Minibinder variants against centriolar satellite-associated tubulin polyglutamylase complex regulator 1

The binder covers a broad, mostly helical surface of centriolar satellite-associated tubulin polyglutamylase complex regulator 1, rich in leucines and aromatic side chains. It is an 80-residue minibinder that brings four helices to this surface and pairs a loop with the target's backbone. All structures here are computed, so every effect on binding is a prediction, not a measurement.

Target sequence: MCTKMNPDRFNPTLSVDEYLAETNVLFYLNDAVTQLLEHKEEYTQFGIVRYFAEYFSSVKNGNHVLFREFGYIKATAHNRASFIRVLWRCFRQIGKNGDLLAMLEYSSLLQLLCPDFPVEMVQHAARSDLA

Starting binder: MSRRTFDELAEELLDASPDGLEGRVAKRRIRAYDESPEGRAMARQRDNADGGDRILVRPRDFFRALRRWLNGEDDDADDR

Co-folded model of the target and the binder:
């Protein structure tokens, strides 16, 4: 039967479908396998167990979105939040002590971290925020 | 801002395990981006910006716009 909710755990009364939708576990498992197969020469040298441990550690830390395609970054709320957090961290290390950067510097950092990031977002932000 | 600064930052972000599998794949992806038409175009823009016009934006304003756009909410989007 249901037990009282543990604050450190997901709601144990969730159906399988609800659990999968809330955790995105199938999404990340599918991506982990896809990345392993696309880069097998690099990953199988270190062993599959180490690969999966490092992959899911990066998901937990939010670094898994570094250097990924835009479709991956936008696919889950966790990925979108992780990308914003990583971008902010990178921006702080690049930025000088002032609050202002050139718009091209934002665009350069976005495309370094996400090569197919839509450049129209940057142009839209410049128009909206400079008015 | 030079292109080397971005490369150094990318390596620092992955420095927790510089020989780790994620770090090696990330370096390969950075190289592939640098060789792509998109990466070459961006390098041109960065070179020109070092000597060209600059439009300065506050980080708070930029990140607000990014967050709204990425999550699908945009006050003035005509495509909605």
């Amino acid at each position: 039967m249901c037990t009282k909710m543990n604050p450190d755990r997901f709601n144990p009364t969730l159906s399988v479908d609800e659990y999968l939708a809330e955790t995105n576990v199938l999404f990340y498992l599918n991506d982990a396998v896809t990345q392993l197969l696309e880069h097998k020469e690099e990953y199988t040298q270190f062993g599959i167990v180490r690969y999966f441990a490092e992959y899911f550690s990066s998901v937990k830390n939010g670094n898994h979105v570094l250097f990924r395609e835009f479709g991956y970054i936008k696919a889950t709320a966790h990925n979108r939040a992780s990308f914003i957090r990583v971008l902010w961290r990178c921006f702080r290390q690049i930025g000088k002590n002032g609050d202002l950067l050139a718009m091209l510097e934002y665009s350069s950092l976005l495309q370094l971290l996400c090569p197919d990031f839509p450049v129209e977002m940057v142009q839209h932000a410049a128009r909206s925020d400079l008015a | 801002m030079s292109r080397r600064t971005f490369d150094e930052l990318a390596e620092e972000l992955l420095d927790a395990s510089p020989d780790g599998l994620e770090g090696r794949v990330a370096k390969r992806r950075i190289r592939a981006y640098d060789e792509s038409p998109e990466g070459r175009a961006m390098a041109r823009q960065r070179d020109n910006a070092d000597g060209g016009d600059r439009i300065l934006v506050r980080p708070r304003d930029f990140f607000r716009a990014l967050r709204r756009w990425l999550n699908g909410e945009d006050d003035d989007a005509d495509d909605r």

Mutations are always in the binder. Each variant is made from, and compared with, the best design so far, called the reference.

1. Is there any binding benefit from combining Ala26 to Tyr, Met42 to Leu and Arg54 to Phe? None; the set is a predicted liability. In the reference, Ala26 in helix 2 meets target Phe67, Met42 in helix 3 meets target Ser108 and Gln111, and loop residue Arg54 grazes target Ala102 and Glu105. The variant cannot be placed reliably on the target, so its contacts are unknown and no single mutation can be blamed.

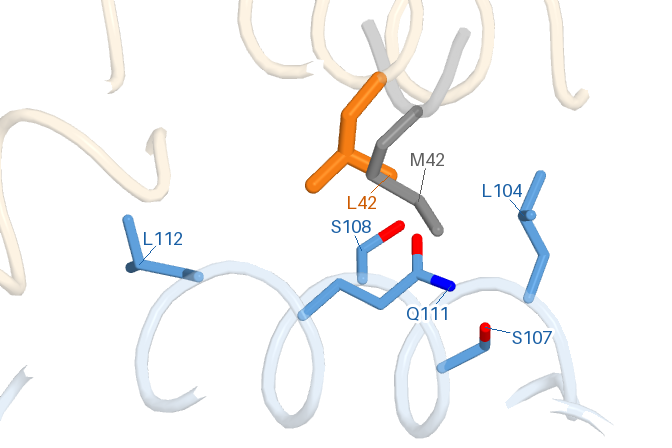
Met42 to Leu near target Ser108, Gln111 and Leu112, with the old side chain gray, the new one orange and target residues blue. These views use one predicted model apiece and draw its polar contacts as dashes; some don't hold up in repeat predictions, and the text doesn't count them.

2. Does a variant with Arg3 to His, Glu22 to Ile and Arg46 to Phe outperform the reference? It does in the prediction, and it becomes the reference. In helix 2, Ile22 keeps the glutamate's contact with target Ser58 and adds target Tyr43 and Tyr55. In helix 3, Phe46 keeps target Ser108 and adds target Glu105. Position 3 has no lasting contact either way. A nonpolar side chain plausibly suits the tyrosine rings, but the credit belongs to the set.

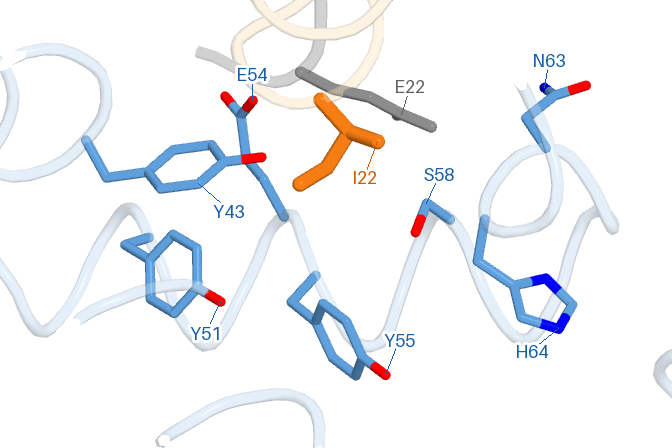
Glu22 to Ile among target Tyr43, Tyr55 and Ser58.

3. How do Ala16 to Gly, Pro18 to Glu and Arg24 to Ile together affect affinity? Predicted affinity falls sharply. Loop residue Pro18 rests against target Asn63 and Leu66, while Ala16 skims target Arg89 and Gln93, and Arg24 skims target Phe46. None of the replacements holds a contact. Adding glycine and removing proline may also loosen the turn between helices 1 and 2, though the effects cannot be separated.

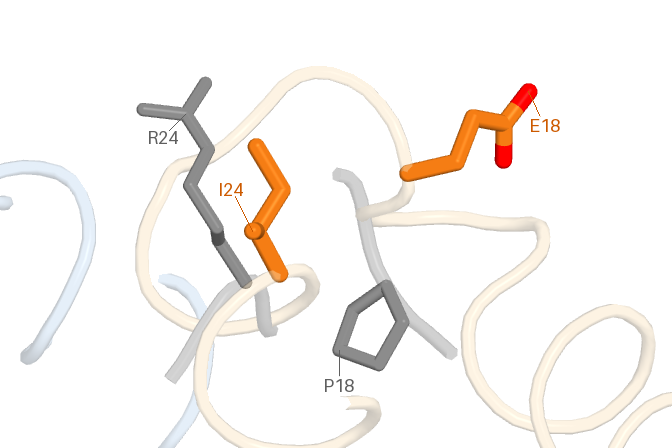
Pro18 to Glu and Arg24 to Ile, with the old binder overlaid on the new pose.

4. Does binding gain from His3 to Val, Glu12 to Asp and Arg24 to Ala? No, it is predicted to suffer. In helix 1, Asp12 sits against target Ile94, which Glu12 only brushes, and Val3 just reaches target Glu105. However, Ala24 gives up the light touch on target Phe46, and binder Arg68 loses its salt bridge to target Asp129. Arg24 is again replaced in a losing set, which is suggestive but inconclusive.

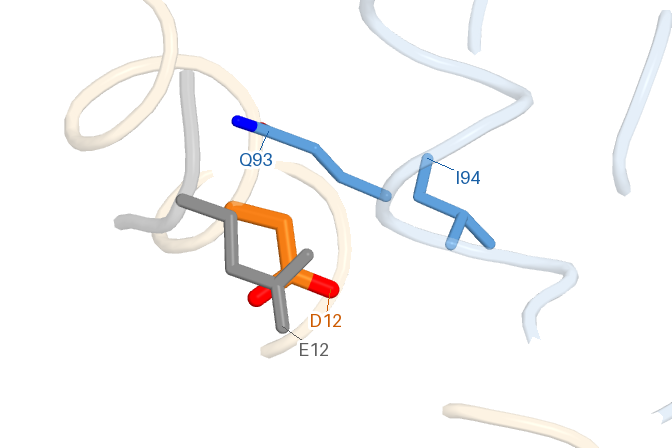
Glu12 to Asp beside target Gln93 and Ile94.

5. Is it correct that the Arg4 to Ile variant outperforms the reference? No, it is predicted to underperform. Arg4, just before helix 1, lies against target Ile94 and hydrogen-bonds to its backbone. An isoleucine side chain cannot donate that bond and hardly reaches the residue, which probably explains the loss.

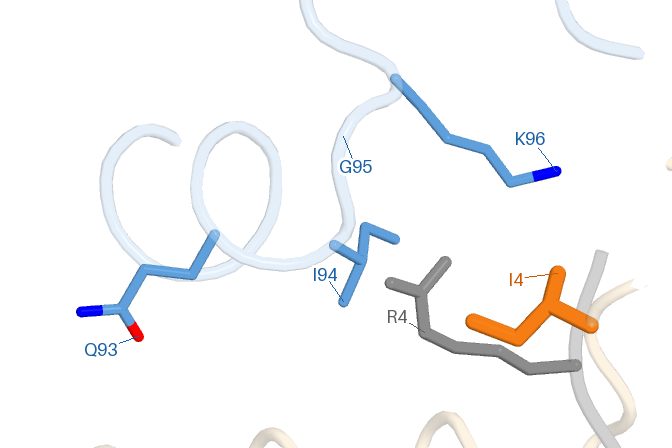
Arg4 to Ile near target Gln93, Ile94 and Lys96.

6. What does Ala26 to Met do to affinity? Modelled affinity decreases. Alanine touches target Leu66, and methionine reaches target Phe67 as well. Along helix 2, however, binder Leu21, Ile22 and Arg29 lose their packing with target Tyr51, Ser58 and His39, respectively. The longer side chain seems to displace its own helix.

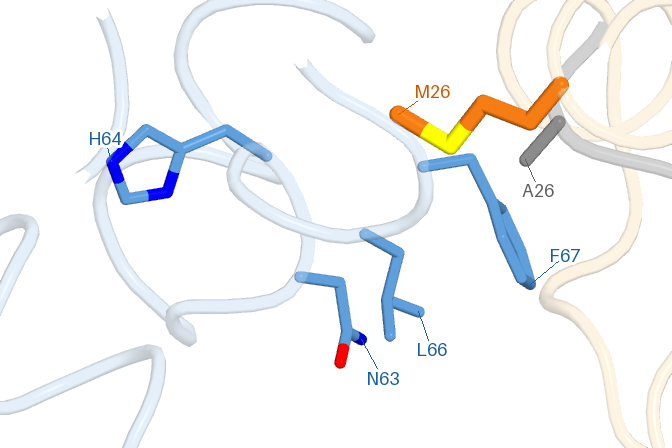
Ala26 to Met beside target Leu66 and Phe67.

7. Is there any benefit from Arg28 to Asn? Neither benefit nor harm is predicted. Arg28 in helix 2 forms a salt bridge with target Glu42, whereas the shorter, neutral asparagine has no stable partner. That charge pair apparently contributes little, and the reference keeps its arginine.

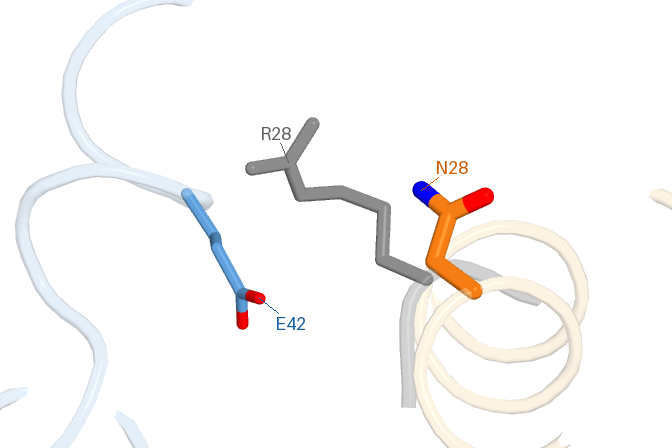
Arg28 to Asn near target Glu42.

8. Does the Arg31 to Glu variant bind better than the reference? No, it is expected to bind less well. Neither side chain at this helix 2 position engages the target, so the contacts do not explain the result. Reversing the charge might disturb longer-range electrostatics or the binder's own fold.

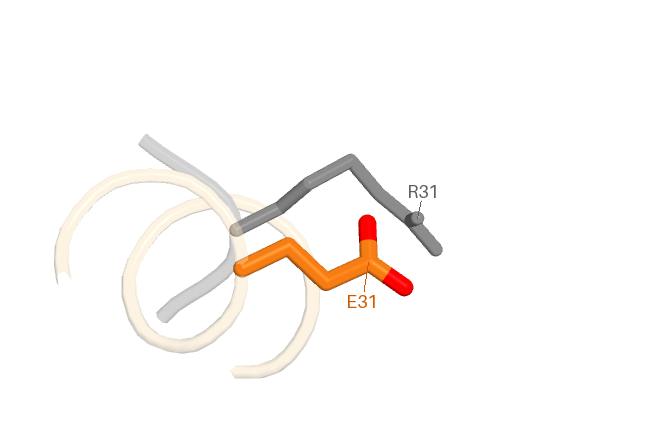
Arg31 to Glu, with no target residue close enough to draw.

9. How does Phe63 to Leu affect affinity? Predicted affinity increases, and Leu63 is carried forward. Both side chains nestle against target Leu87, Trp88 and Phe91 from helix 4. With leucine, binder Pro59, Phe62 and Ala65 gain contacts with target Trp88, Phe91 and Asp129, respectively, although some packing is lost elsewhere. The smaller hydrophobic residue may let this part of the helix settle closer.

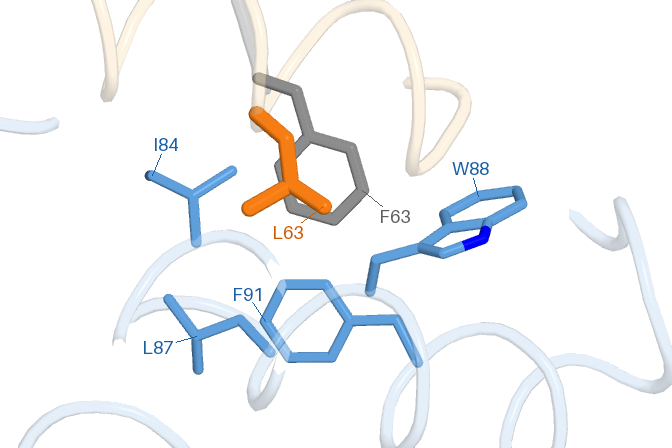
Phe63 to Leu among target Leu87, Trp88 and Phe91.

10. Does Ala26 to Phe bring any binding benefit? None; it is a large predicted liability. Like methionine, phenylalanine adds target Phe67 to alanine's contact with target Leu66. Meanwhile binder Ala16, Tyr33 and Leu70 part from target Gln93, Pro115 and Arg80, respectively. Tyrosine here also belongs to a losing variant, so the likely lesson is that position 26 has little room.

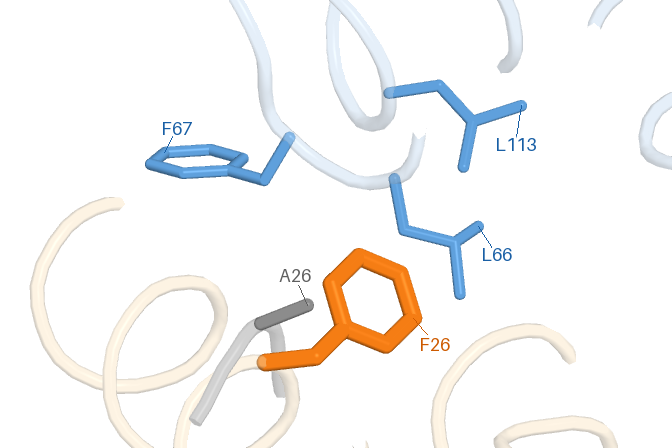
Ala26 to Phe near target Leu66, Phe67 and Leu113.

11. Is it fair to say that the Asp15 to Leu variant beats the reference? No, its computed binding is poorer. Asp15 in helix 1 lightly touches target Gln93, while leucine finds no regular partner. A hydrophobic side chain with nothing to cover may be the cost, though the contacts offer little evidence.

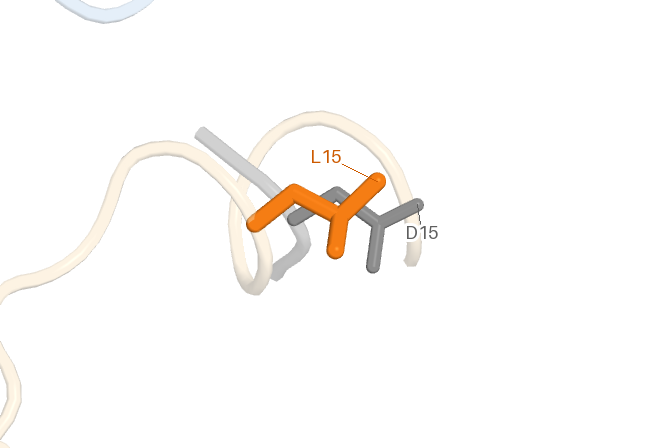
Asp15 to Leu, with no target residue near enough to show.

12. What effect does Ser17 to Leu have on affinity? Predicted affinity rises greatly, and this variant becomes the reference. Serine, in the loop between helices 1 and 2, makes no lasting contact, but leucine reaches target Leu113. Burying these nonpolar side chains together probably extends the hydrophobic interface. Farther away, binder Val57 gains packing against target Tyr106 and Leu130.

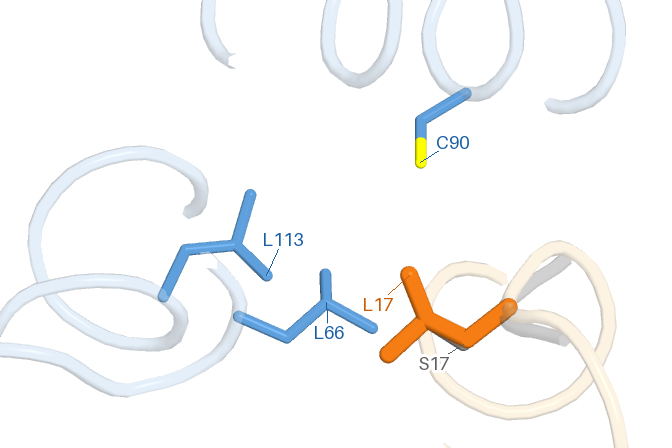
Ser17 to Leu among target Leu66, Cys90 and Leu113.

13. Is anything gained from Asp75 to Tyr? The prediction shows no gain and no harm, so the reference stands. Position 75 lies in the tail after helix 4, where neither residue settles on the target. The ring presumably has no surface to cover.

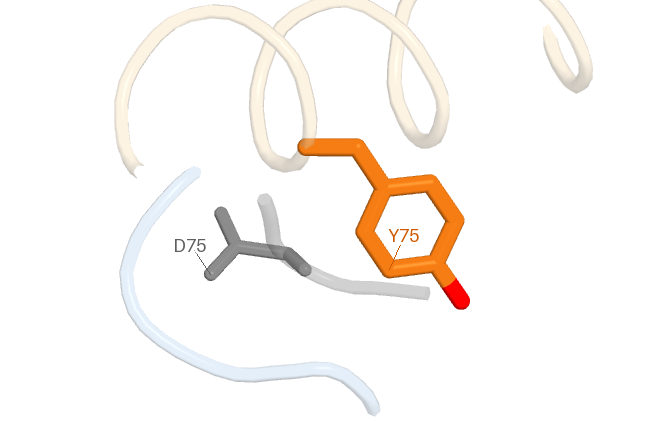
Asp75 to Tyr, with the old binder superimposed on the new pose.

14. Does the Arg54 to Trp variant outperform the reference? No, predicted binding is on par, and Arg54 stays. From the loop before helix 4, arginine contacts target Ala102, while tryptophan also spreads over target Leu104 and Glu105. The added contact may be too shallow to matter.

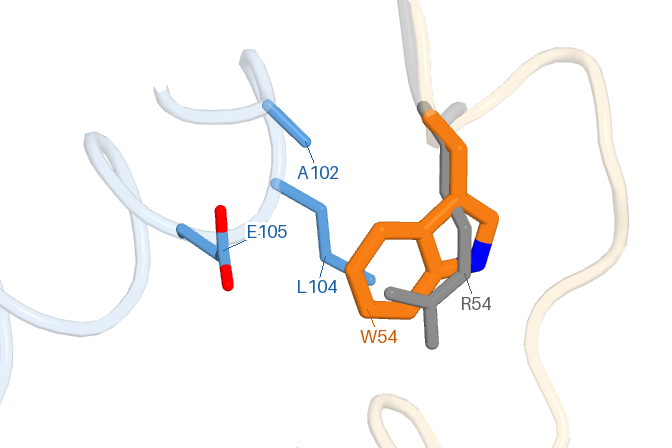
Arg54 to Trp beside target Ala102, Leu104 and Glu105.

15. How does affinity respond to Asp53 to Phe? There is no discernible predicted effect, and the mutation is not kept. Loop residue Asp53 leans on target Leu104 and shares a backbone hydrogen bond with it. Phenylalanine loses both interactions, suggesting that this end of the backbone pairing is dispensable.

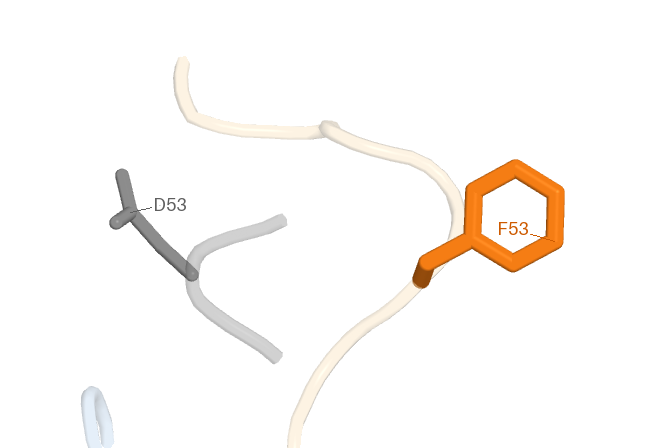
Asp53 to Phe, with the old binder laid over the new pose.

16. Is there a binding benefit from Phe62 to Ile? None is predicted, nor any harm, and Phe62 remains. From helix 4, phenylalanine reaches target Phe91, Met103, Tyr106, Leu110 and Val122. Of these, isoleucine keeps only Met103 and Tyr106, while binder Pro59 gains target Tyr106. A smaller hydrophobic side chain appears sufficient.

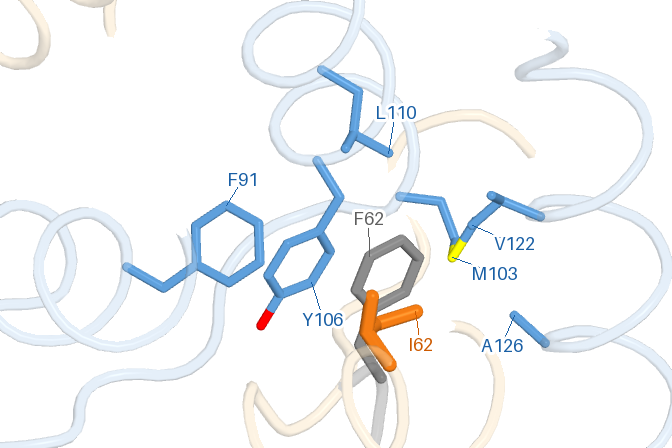
Phe62 to Ile among target Phe91, Met103, Tyr106 and Leu110.

17. Is it correct that Arg80 to Trp improves on the reference? No, modelled binding is comparable, and the reference is unchanged. This is the binder's last residue, and neither side chain stays in touch with the target, which probably accounts for the tie.

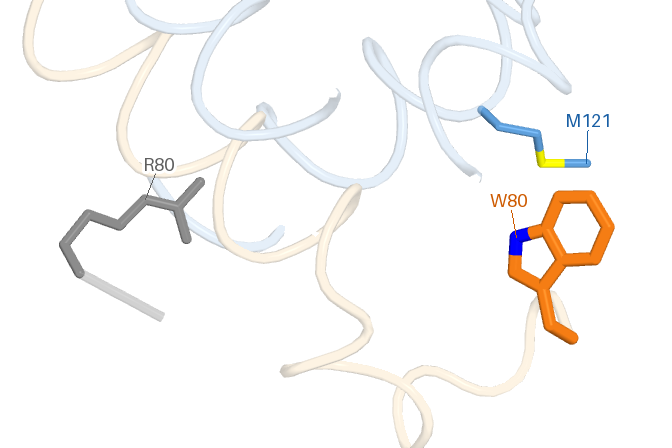
Binder Arg80 to Trp near target Met121, with the old binder overlaid on the new pose.

18. What does Pro59 to Tyr do to affinity? Predicted affinity is essentially unchanged, so Pro59 stays. At the start of helix 4, proline contacts target Trp88 and Phe91. Tyrosine keeps both and adds target Arg92, Asp99 and Tyr106, with hydrogen bonds from its backbone to the latter two. Losing proline's rigidity might offset these gains; the contacts alone do not explain the tie.

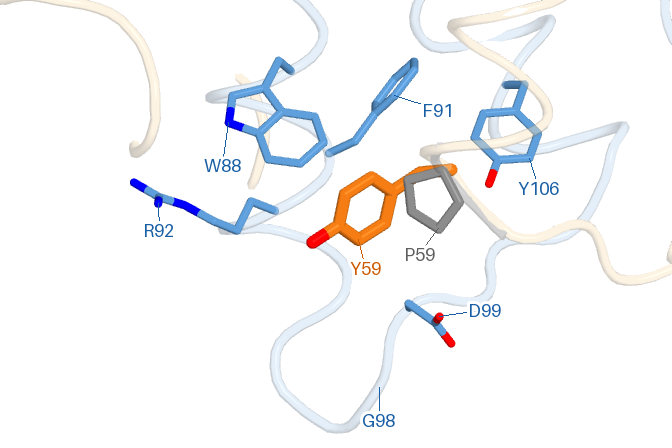
Pro59 to Tyr among target Trp88, Phe91, Arg92, Asp99 and Tyr106.

The best design overall is variant 12, which carries Arg3 to His, Ser17 to Leu, Glu22 to Ile, Arg46 to Phe and Phe63 to Leu. Its predicted binding is far better than that of the starting binder, and its interface is modelled with confidence.

Final binder: MSHRTFDELAEELLDALPDGLIGRVAKRRIRAYDESPEGRAMARQFDNADGGDRILVRPRDFLRALRRWLNGEDDDADDR

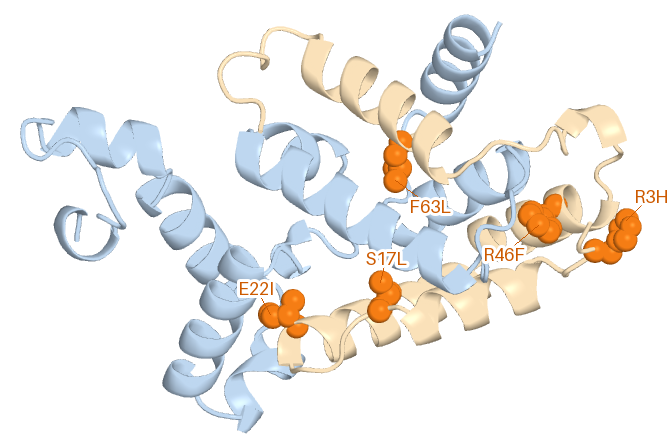
The whole final complex, with the target pale blue, the binder pale orange and side chains that differ from the start as orange spheres.

The predictions favor a binder that meets this target's hydrophobic patches with nonpolar side chains of fitting size. The clearest cases are leucine at 17, against target Leu113, and leucine at 63, against target Leu87, Trp88 and Phe91. Binder Ile22 and Phe46 are favored as part of a set with His3. Binder Phe6, Leu9, Leu13, Leu21, Leu66, Trp69 and Leu70 supply further packing, and the backbones of Ile55 and Val57 pair with target Met103 and Leu101, although no variant tests these positions.

The predictions also favor keeping a small alanine at 26, an arginine at 4 that can donate hydrogen bonds, and the charged Asp15 and Arg31. More tentatively, they favor leaving Ala16, Pro18 and Arg24 alone. The changes to avoid are bulk at 26, aliphatic replacements at 4 or 15, and charge reversal at 31. Aromatic rings at 53, 54, 59, 75 or 80 bring no predicted advantage, even where they touch more of the target.